# Mutating a minibinder against an alphaproteobacterial citrate/2-methylcitrate synthase

The surface covered by this binder was a mostly helical patch on a citrate/2-methylcitrate synthase from Alphaproteobacteria, with short loops and a mix of nonpolar and charged side chains. Nothing was measured at the bench, so every structure and outcome here was computed.

The target sequence, possibly a single domain of the enzyme: MPSSSETAGQYLAEVLADAEANGTDVETAAITSLKSLKQARKKVPGLGHPQHNAGDPRANRLLEIADELGISGRYISTLRTLAEHAPGIIERPLPINVSGAIPAAILDAGWPLEALKAVPLLARTAGLAAHLYEESLRSIGFIMSHKADLAIEYDGTSAPRHPKQA

The starting 69-residue minibinder: MTEREREDLEELEALLERVKRAYARLMEAIERARRNPSKESLEEVDDAGIRFFVSFLAFMKKYFEIAAQ

Predicted structure:
């Protein structure tokens, strides 16, 4: 069962693939796709939010930082093109949401589509791993240093020092 | 090591240091929210988490670019 983020990332890839296959620019493929979704009465993956037409501030912030750090590329551009045209074609506000912004950034960073299955873990890990670091005795450090620790794994050190965990 | 390889490694190290700083700021935001939960302190955690996440993606993007050379 694909997540909202996986579905949105797949949709962005499909729009890009359709442009290439048909020899069109991405804008044309995006418009054609949006008209098809409207006709089929399907939601536009990665756009829309429950109640508010002001948009999703987390998605907007993510895209701002992606631009700032040089990540933004063809997937984020495709998402923005869809968001530009969707309100006129679908006839309601459809701002970019986090389910669209996250996979677009992941794909623009060079990850394969298969990595989108891990998006719930990646998003939770960014916020949760820092919290758990203090309680789980440097779990993030273990991931980054794993190769070096394999070379000295003779002492198996980390787990016995943890306080009791639930 | 060529000059290009040295420059690539220095840039990768700078991006990693940015990730480390973003992680530290996220930890500070989490601690403030634990001590004083509020709409404002929780929004700070969200913002720091987003910056940490995107910083990690920027590091990986450079890593993939070097690996493809």
């Amino acid at each position: 069962m694909p997540s909202s983020s996986e579905t949105a990332g797949q949709y962005l890839a499909e729009v890009l693939a359709d442009a290439e296959a048909n020899g069109t620019d991405v804008e044309t493929a995006a418009i054609t796709s949006l008209k098809s979704l409207k006709q089929a009465r399907k939601k536009v993956p990665g756009l829309g939010h429950p109640q508010h037409n002001a948009g999703d501030p987390r998605a907007n912030r993510l895209l701002e930082i992606a631009d700032e750090l040089g990540i933004s590329g063809r997937y984020i551009s495709t998402l923005r093109t869809l968001a530009e045209h969707a309100p006129g074609i679908i006839e309601r506000p459809l701002p970019i949401n986090v389910s669209g912004a996250i996979p677009a950034a992941i794909l623009d960073a060079g990850w394969p589509l298969e990595a989108l299955k891990a998006v719930p873990l990646l998003a939770r890990t960014a916020g949760l791993a820092a919290h758990l670091y203090e309680e789980s005795l440097r779990s993030i450090g273990f991931i980054m240093s794993h190769k070096a620790d394999l070379a000295i794994e003779y002492d198996g050190t980390s787990a016995p020092r943890h306080p009791k965990q639930a | 090591m060529t000059e290009r390889e040295r420059e690539d490694l220095e840039e990768l190290e700078a991006l990693l240091e940015r990730v480390k700083r973003a992680y530290a700021r996220l930890m500070e935001a989490i601690e403030r929210a634990r001590r004083n939960p509020s709409k404002e302190s929780l929004e700070e955690v969200d913002d720091a988490g987003i910056r940490f996440f995107v910083s990690f993606l920027a590091f990986m993007k450079k890593y993939f670019e070097i690996a493809a050379q």

The binder met the target through two helices, mainly helix 2. Each mutant was made from the current lead, meaning the best design so far, and compared with it.

## p.Ala58Met

The p.Ala58Met mutation was predicted to be severely damaging. Ala58, in binder helix 2, had rested against the target's loop residue Ile71, and with methionine the complex could not be modelled with confidence. The longer side chain probably lacked room.

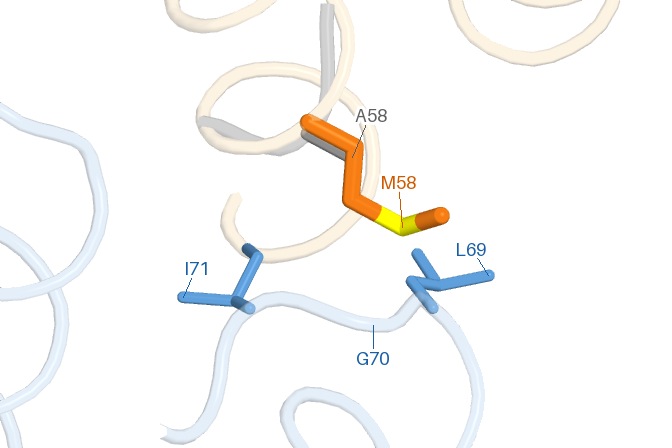
Close-up of p.Ala58Met laid onto the earlier pose near target Leu69, Gly70 and Ile71, with the old side chain gray, the new one orange and target residues blue. Each close-up shows one of several predicted models, with close polar atoms joined by dashes; the discussion ignores those that don't recur across predictions.

## p.Ile50Val

Shortening this helix 2 residue with p.Ile50Val was expected to reduce affinity. Isoleucine had lain against target Arg58, Arg61 and Leu62. In a shifted pose, valine kept Leu62 and reached Ile65 but left both arginines, suggesting that the extra carbon helped cover their aliphatic stems.

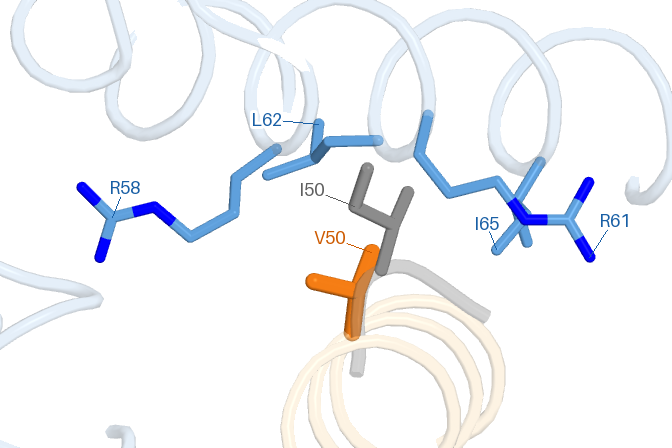
The p.Ile50Val mutation with target Arg58, Arg61, Leu62 and Ile65.

## p.Leu15Asn

In helix 1, p.Leu15Asn was predicted to be advantageous, and this mutant became the current lead. Neither leucine nor asparagine touched the target consistently. The binder's pose moved, but the contacts did not explain the gain.

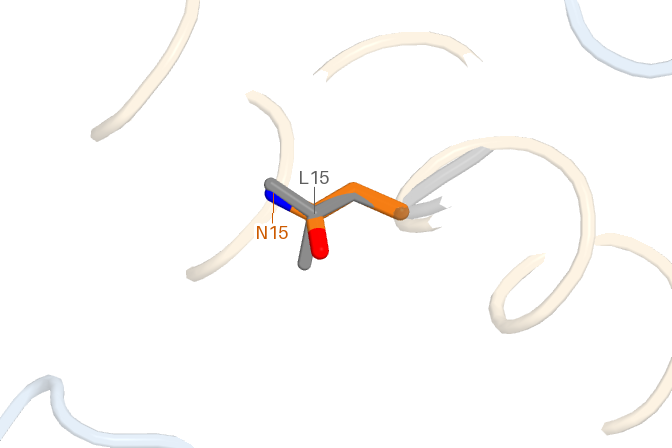
The p.Leu15Asn mutation, with the old binder laid onto the new pose and no target residue near enough to draw.

## p.Glu17Met and p.Ile50Asn

Together, p.Glu17Met and p.Ile50Asn were expected to reduce affinity sharply. Position 17, in helix 1, had no stable target contact in either form. Asn50 hydrogen-bonded to the backbone of target Arg58 and stayed against Leu62, but gave up isoleucine's packing on the arginines.

As the binder moved, its Phe53 reached target Ala123 and its Phe56 reached target Leu122, without rescuing the mutant. Lost nonpolar coverage at position 50 would fit the valine result, although Met17 could also have contributed.

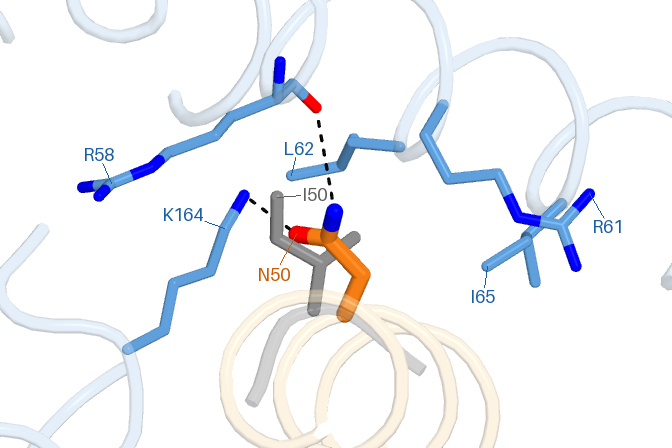
The p.Ile50Asn mutation among target Arg58, Arg61, Leu62, Ile65 and Lys164.

## p.Leu57Phe

The prediction for p.Leu57Phe was heavily damaging. Leu57, in helix 2, had nestled among target Ile71, Ala105, Ile106 and Ala109, whereas the mutant yielded no reliable binding arrangement. A rigid aromatic ring was probably too bulky for this nonpolar hollow.

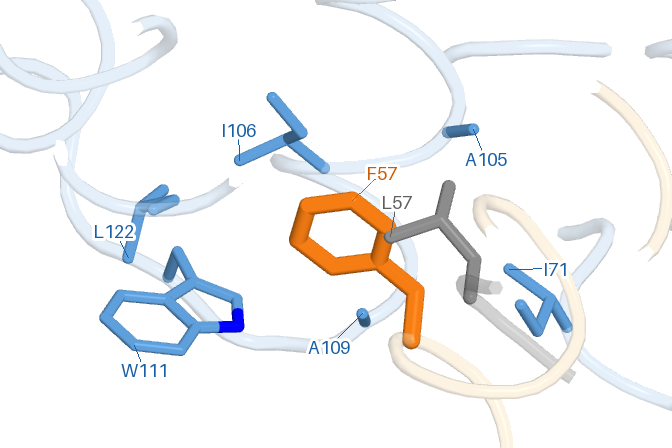
The p.Leu57Phe mutation with target Ile71, Ala105, Ile106, Ala109, Trp111 and Leu122.

## p.Lys20Ile and p.Met27Ala

The helix 1 pair p.Lys20Ile and p.Met27Ala was expected to enhance affinity, and both mutations were carried forward. Lys20 had lacked a regular partner, while Ile20 settled against target Tyr133. Met27 had only grazed target Arg161, and alanine made no lasting contact. The pose changed, and binder Phe53 left target Leu122.

A branched hydrocarbon suits a tyrosine ring, making Ile20 a plausible source of the gain, but neither mutation was tried alone.

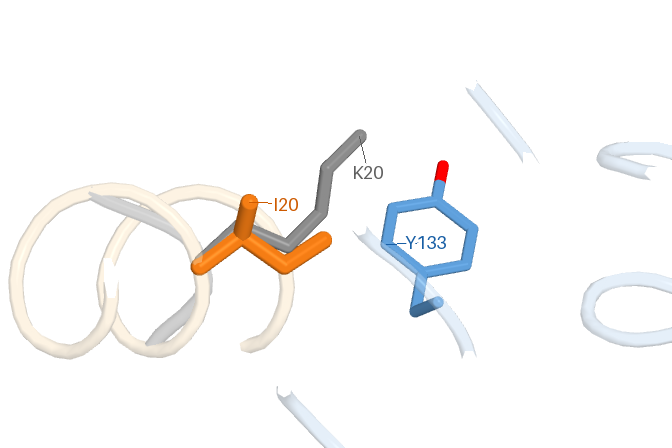
The p.Lys20Ile mutation beside target Tyr133, with the old binder laid onto the new pose.

## p.Ser55Asn

With p.Ser55Asn in helix 2, predicted affinity was reduced. Serine had just brushed target Leu69. Asparagine packed against it, but the binder shifted and its Arg18 lost that same leucine. A polar amide may have been a poor substitute for the arginine's long stem.

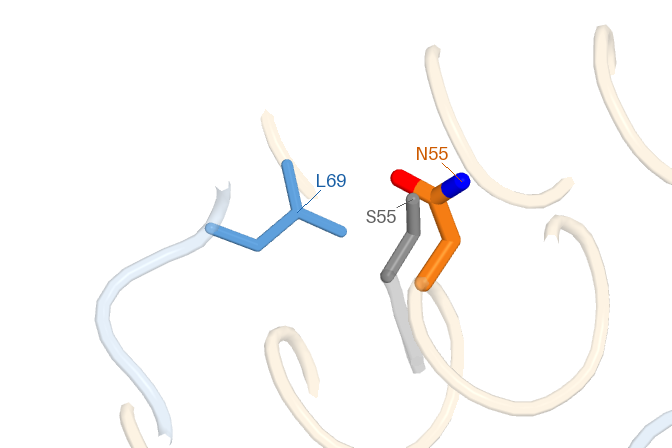
The p.Ser55Asn mutation next to target Leu69.

## p.Ile50Val and p.Ala58Glu

Combining p.Ile50Val with p.Ala58Glu was predicted to be very damaging. In the current lead, Ile50 covered target Arg58, Arg61 and Leu62, and Ala58 sat against target Leu69 and Ile71. The mutant had no dependable pose.

Valine alone had been unfavorable in the starting design without this collapse. Glutamate therefore probably added to the harm, bringing both bulk and charge to a snug nonpolar spot.

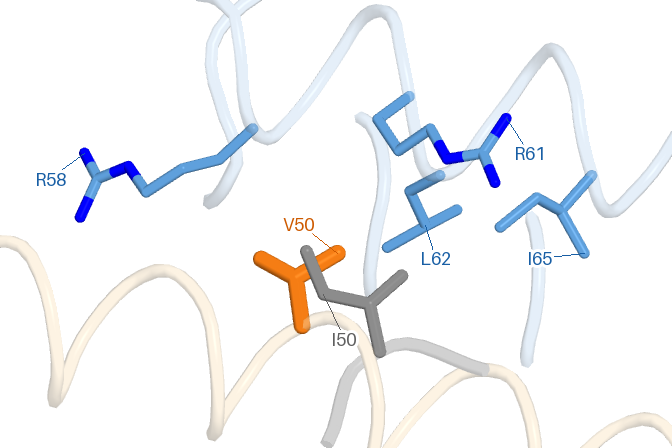
The p.Ile50Val mutation with target Arg58, Arg61, Leu62 and Ile65.

## p.Ala24Pro

A large reduction in affinity was expected from p.Ala24Pro. Alanine's faint contact with target Glu134 disappeared, and binder Lys61 exchanged packing on target Ile71 for a hydrogen bond to the Gly70 backbone. Those changes seemed too small to explain the result. Proline cannot donate a backbone hydrogen bond, so it more likely disturbed helix 1.

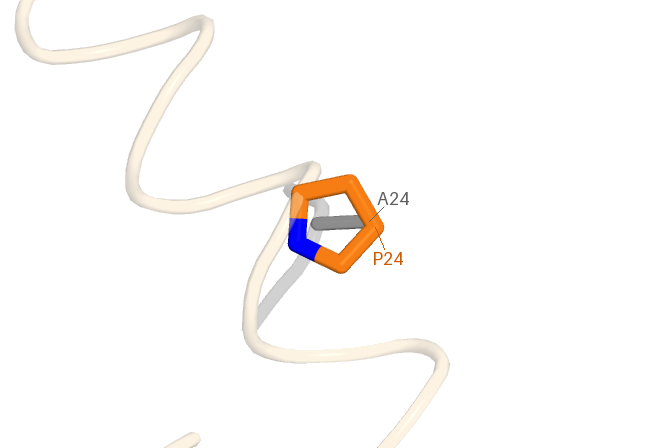
The p.Ala24Pro mutation, with the old binder laid onto the new pose and no target residue in drawing range.

## p.Met60Ser

The helix 2 mutation p.Met60Ser was predicted to be advantageous and joined the current lead. Methionine had leaned on the target's loop residue Trp111. Serine preserved that contact and added a hydrogen bond to it, while binder Lys61 gained one to the backbone of target Gly70. A small hydroxyl group apparently suited this spot better than a long nonpolar chain.

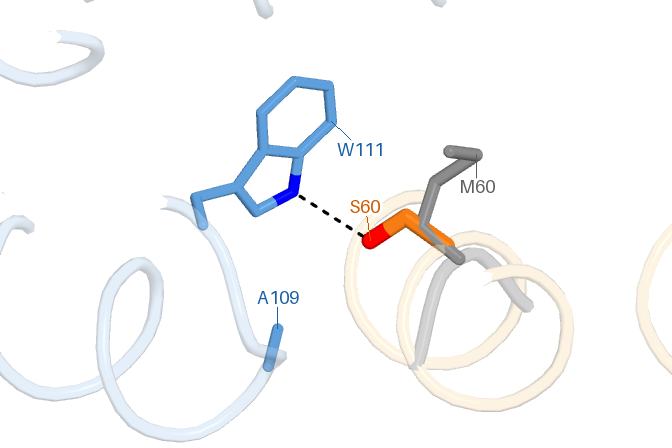
The p.Met60Ser mutation alongside target Ala109 and Trp111.

## p.Arg18Leu and p.Arg51Lys

The mutant carrying p.Arg18Leu and p.Arg51Lys was expected to have greatly reduced affinity. Arg18, in helix 1, had reached target Leu69, which leucine failed to do. Arg51, in helix 2, had lain on target Ile65 and formed a salt bridge with Glu68, despite the nearby positive charge of target Arg61.

In the altered pose, lysine kept Ile65 and the unfavorable neighbor but lost the salt bridge. Either shortened side chain could have been responsible.

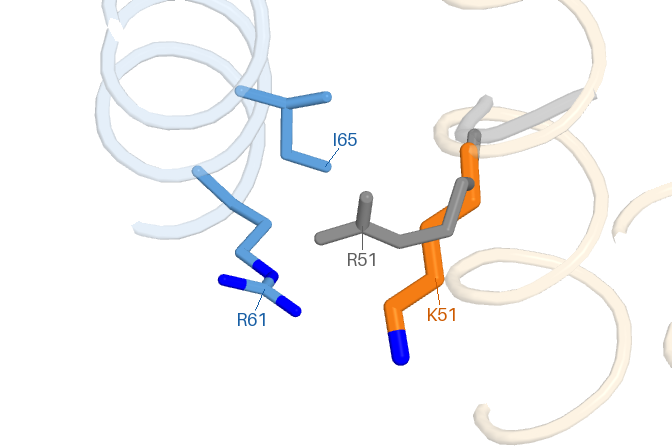
The p.Arg51Lys mutation near target Arg61 and Ile65, with the old binder laid onto the new pose.

## p.Arg18Leu and p.Lys61Arg

Pairing p.Arg18Leu with p.Lys61Arg was predicted to be damaging. The pose moved, and Leu18 again missed target Leu69. In helix 2, arginine retained lysine's hydrogen bond to the target Gly70 backbone and its packing on Ala109, and added Ile71. With those contacts preserved, position 18 was the likelier cause, though it was not isolated.

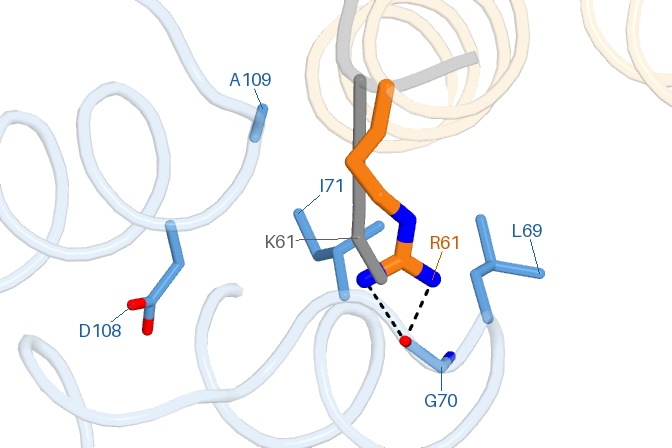
The p.Lys61Arg mutation with target Leu69, Gly70, Ile71, Asp108 and Ala109.

## p.Phe52Tyr

The p.Phe52Tyr mutation was predicted to be tolerated, with essentially no change, and the current lead stayed. Both rings lay from helix 2 against target Ala126 and Gly127. In a shifted pose, tyrosine also hydrogen-bonded to their backbone, which perhaps only repaid the cost of taking its hydroxyl out of water.

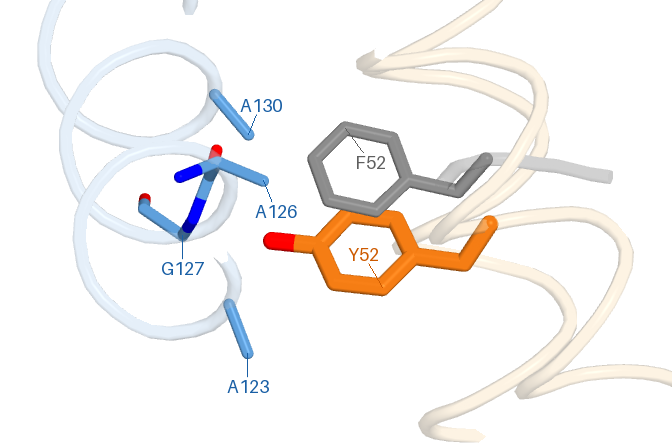
The p.Phe52Tyr mutation beside target Ala123, Ala126, Gly127 and Ala130.

## p.Phe64Ala

Trimming the side chain with p.Phe64Ala was expected to reduce affinity substantially. Phe64, toward the end of helix 2, had covered target Gly110 and Trp111. Alanine held neither, and the binder moved. The broad ring probably anchored this end, since glycine lets a ring come close and tryptophan offers an aromatic partner.

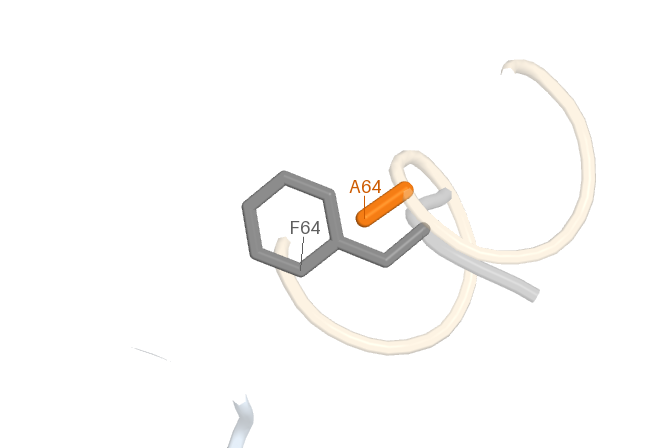
The p.Phe64Ala mutation, with the old binder laid onto the new pose and no target residue close enough to show.

## p.Lys61Leu and p.Phe64Leu

The combination of p.Lys61Leu and p.Phe64Leu was predicted to be strongly damaging. Leu61 packed on target Ile71 and Ala109 but could not replace lysine's hydrogen bond to Gly70. Leu64 kept target Gly110 and lost Trp111. As the pose changed, binder Phe56 also left Trp111, while binder Leu57 gained target Ile71.

Poorer coverage of the tryptophan would fit the alanine result, but the missing hydrogen bond may also have mattered.

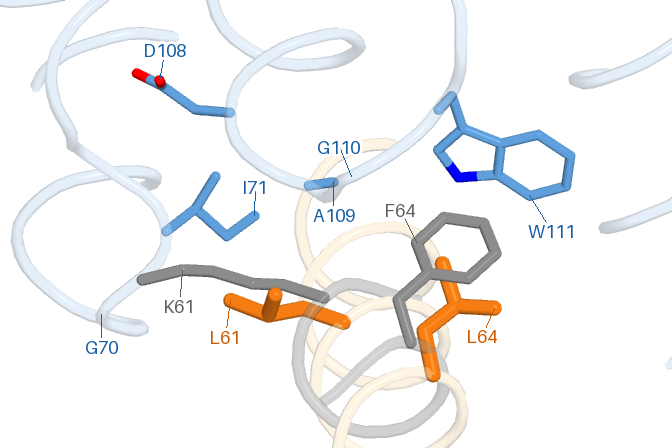
The p.Lys61Leu and p.Phe64Leu mutations with target Gly70, Ile71, Ala109, Gly110 and Trp111.

## p.Arg51His and p.Val54Thr

For p.Arg51His with p.Val54Thr, expected affinity was much reduced. Histidine kept target Ile65 and hydrogen-bonded to target Arg61, but the Glu68 salt bridge was gone. Val54, in helix 2, had fitted against target Leu62, Ile65 and Ala66, and threonine lost Ala66. Binder Leu57 picked up target Ile71.

Both the broken ion pair and a hydroxyl in nonpolar surroundings were plausible costs.

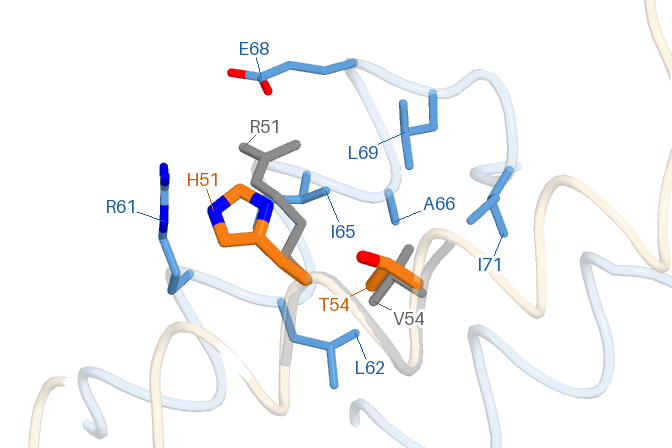
The p.Arg51His and p.Val54Thr mutations with target Arg61, Leu62, Ile65, Ala66 and Glu68.

## p.Arg18Lys and p.Arg51Glu

Introducing p.Arg18Lys and p.Arg51Glu was predicted to be highly damaging. Lys18 only skimmed target Leu69, and Glu51 scarcely reached target Ile65. The binder shifted, and its Lys61 lost the hydrogen bond to target Gly70.

Reversing the charge at position 51 removed the repulsion from target Arg61, but produced no salt bridge with it and sacrificed the one with Glu68. That looked like a poor exchange, although Lys18 could have shared the blame.

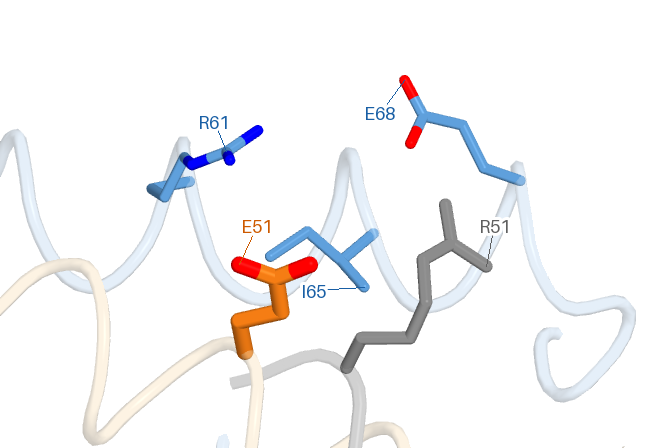
The p.Arg51Glu mutation near target Arg61, Ile65 and Glu68.

## p.Phe52Val and p.Val54Leu

The mutations p.Phe52Val and p.Val54Leu were together expected to reduce affinity. Val52 lost the ring's contacts with target Ala126 and Gly127. Leu54 kept target Leu62, Ile65 and Ala66 and added Ile71, but the pose moved and binder Ala58 left target Leu69. The missing ring, crowding by leucine, or both could explain the decline.

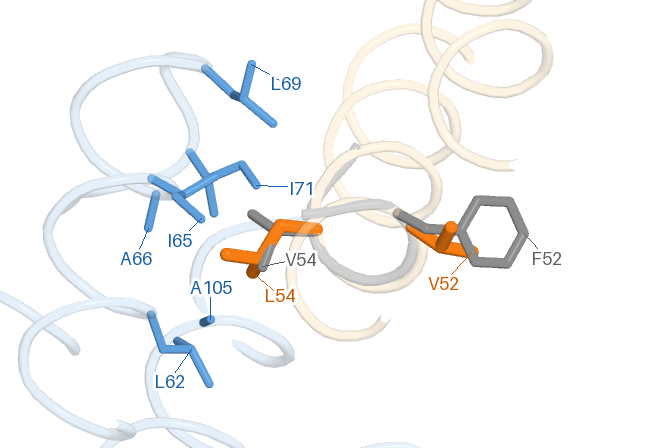
The p.Phe52Val and p.Val54Leu mutations near target Leu62, Ile65, Ala66, Leu69 and Ile71, with the old binder laid onto the new pose.

## The resulting design and what this target wants

The best design carried p.Leu15Asn, p.Lys20Ile, p.Met27Ala and p.Met60Ser. It was predicted to be far better than the start, with a confidently modelled interface.

Its sequence: MTEREREDLEELEANLERVIRAYARLAEAIERARRNPSKESLEEVDDAGIRFFVSFLAFSKKYFEIAAQ

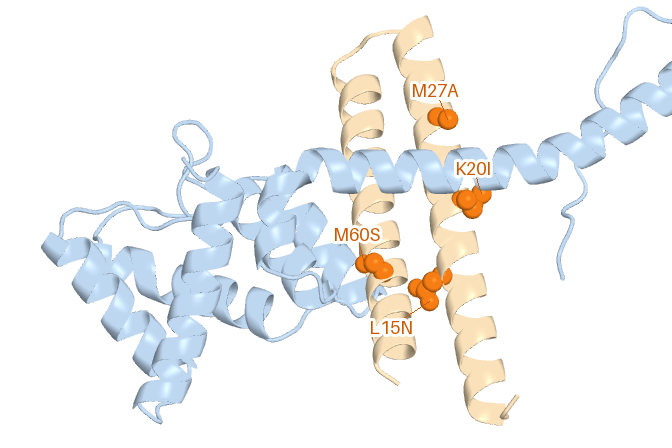
The whole final complex, with the target pale blue, the binder pale orange and side chains differing from the start as orange spheres.

The predictions favored a closely fitted nonpolar face on binder helix 2: isoleucine at 50 over target Arg58, Arg61 and Leu62, leucine at 57 against target Ala105, Ile106 and Ala109, and little more than a methyl at 58 beside target Leu69 and Ile71. Keeping valine at 54 was also favored, though only by double mutants. Binder Phe53 and Phe56 completed this face but were never varied.

Aromatic rings suited position 64, over target Gly110 and Trp111, and position 52, over target Ala126 and Gly127, where tyrosine served as well as phenylalanine. Among polar contacts, the models favored serine at 60 for target Trp111. Paired mutations also supported a long hydrogen-bond donor at 61 for the target Gly70 backbone and arginine at 51 for target Glu68. The untested binder Asp47 formed a salt bridge with target Arg61.

On helix 1, the preferred design kept Arg18 against target Leu69 and placed Ile20 on target Tyr133, again on evidence from pairs. The predictions argued against extra bulk at 57 or 58, smaller residues at 50 or 64, asparagine at 55 and proline at 24.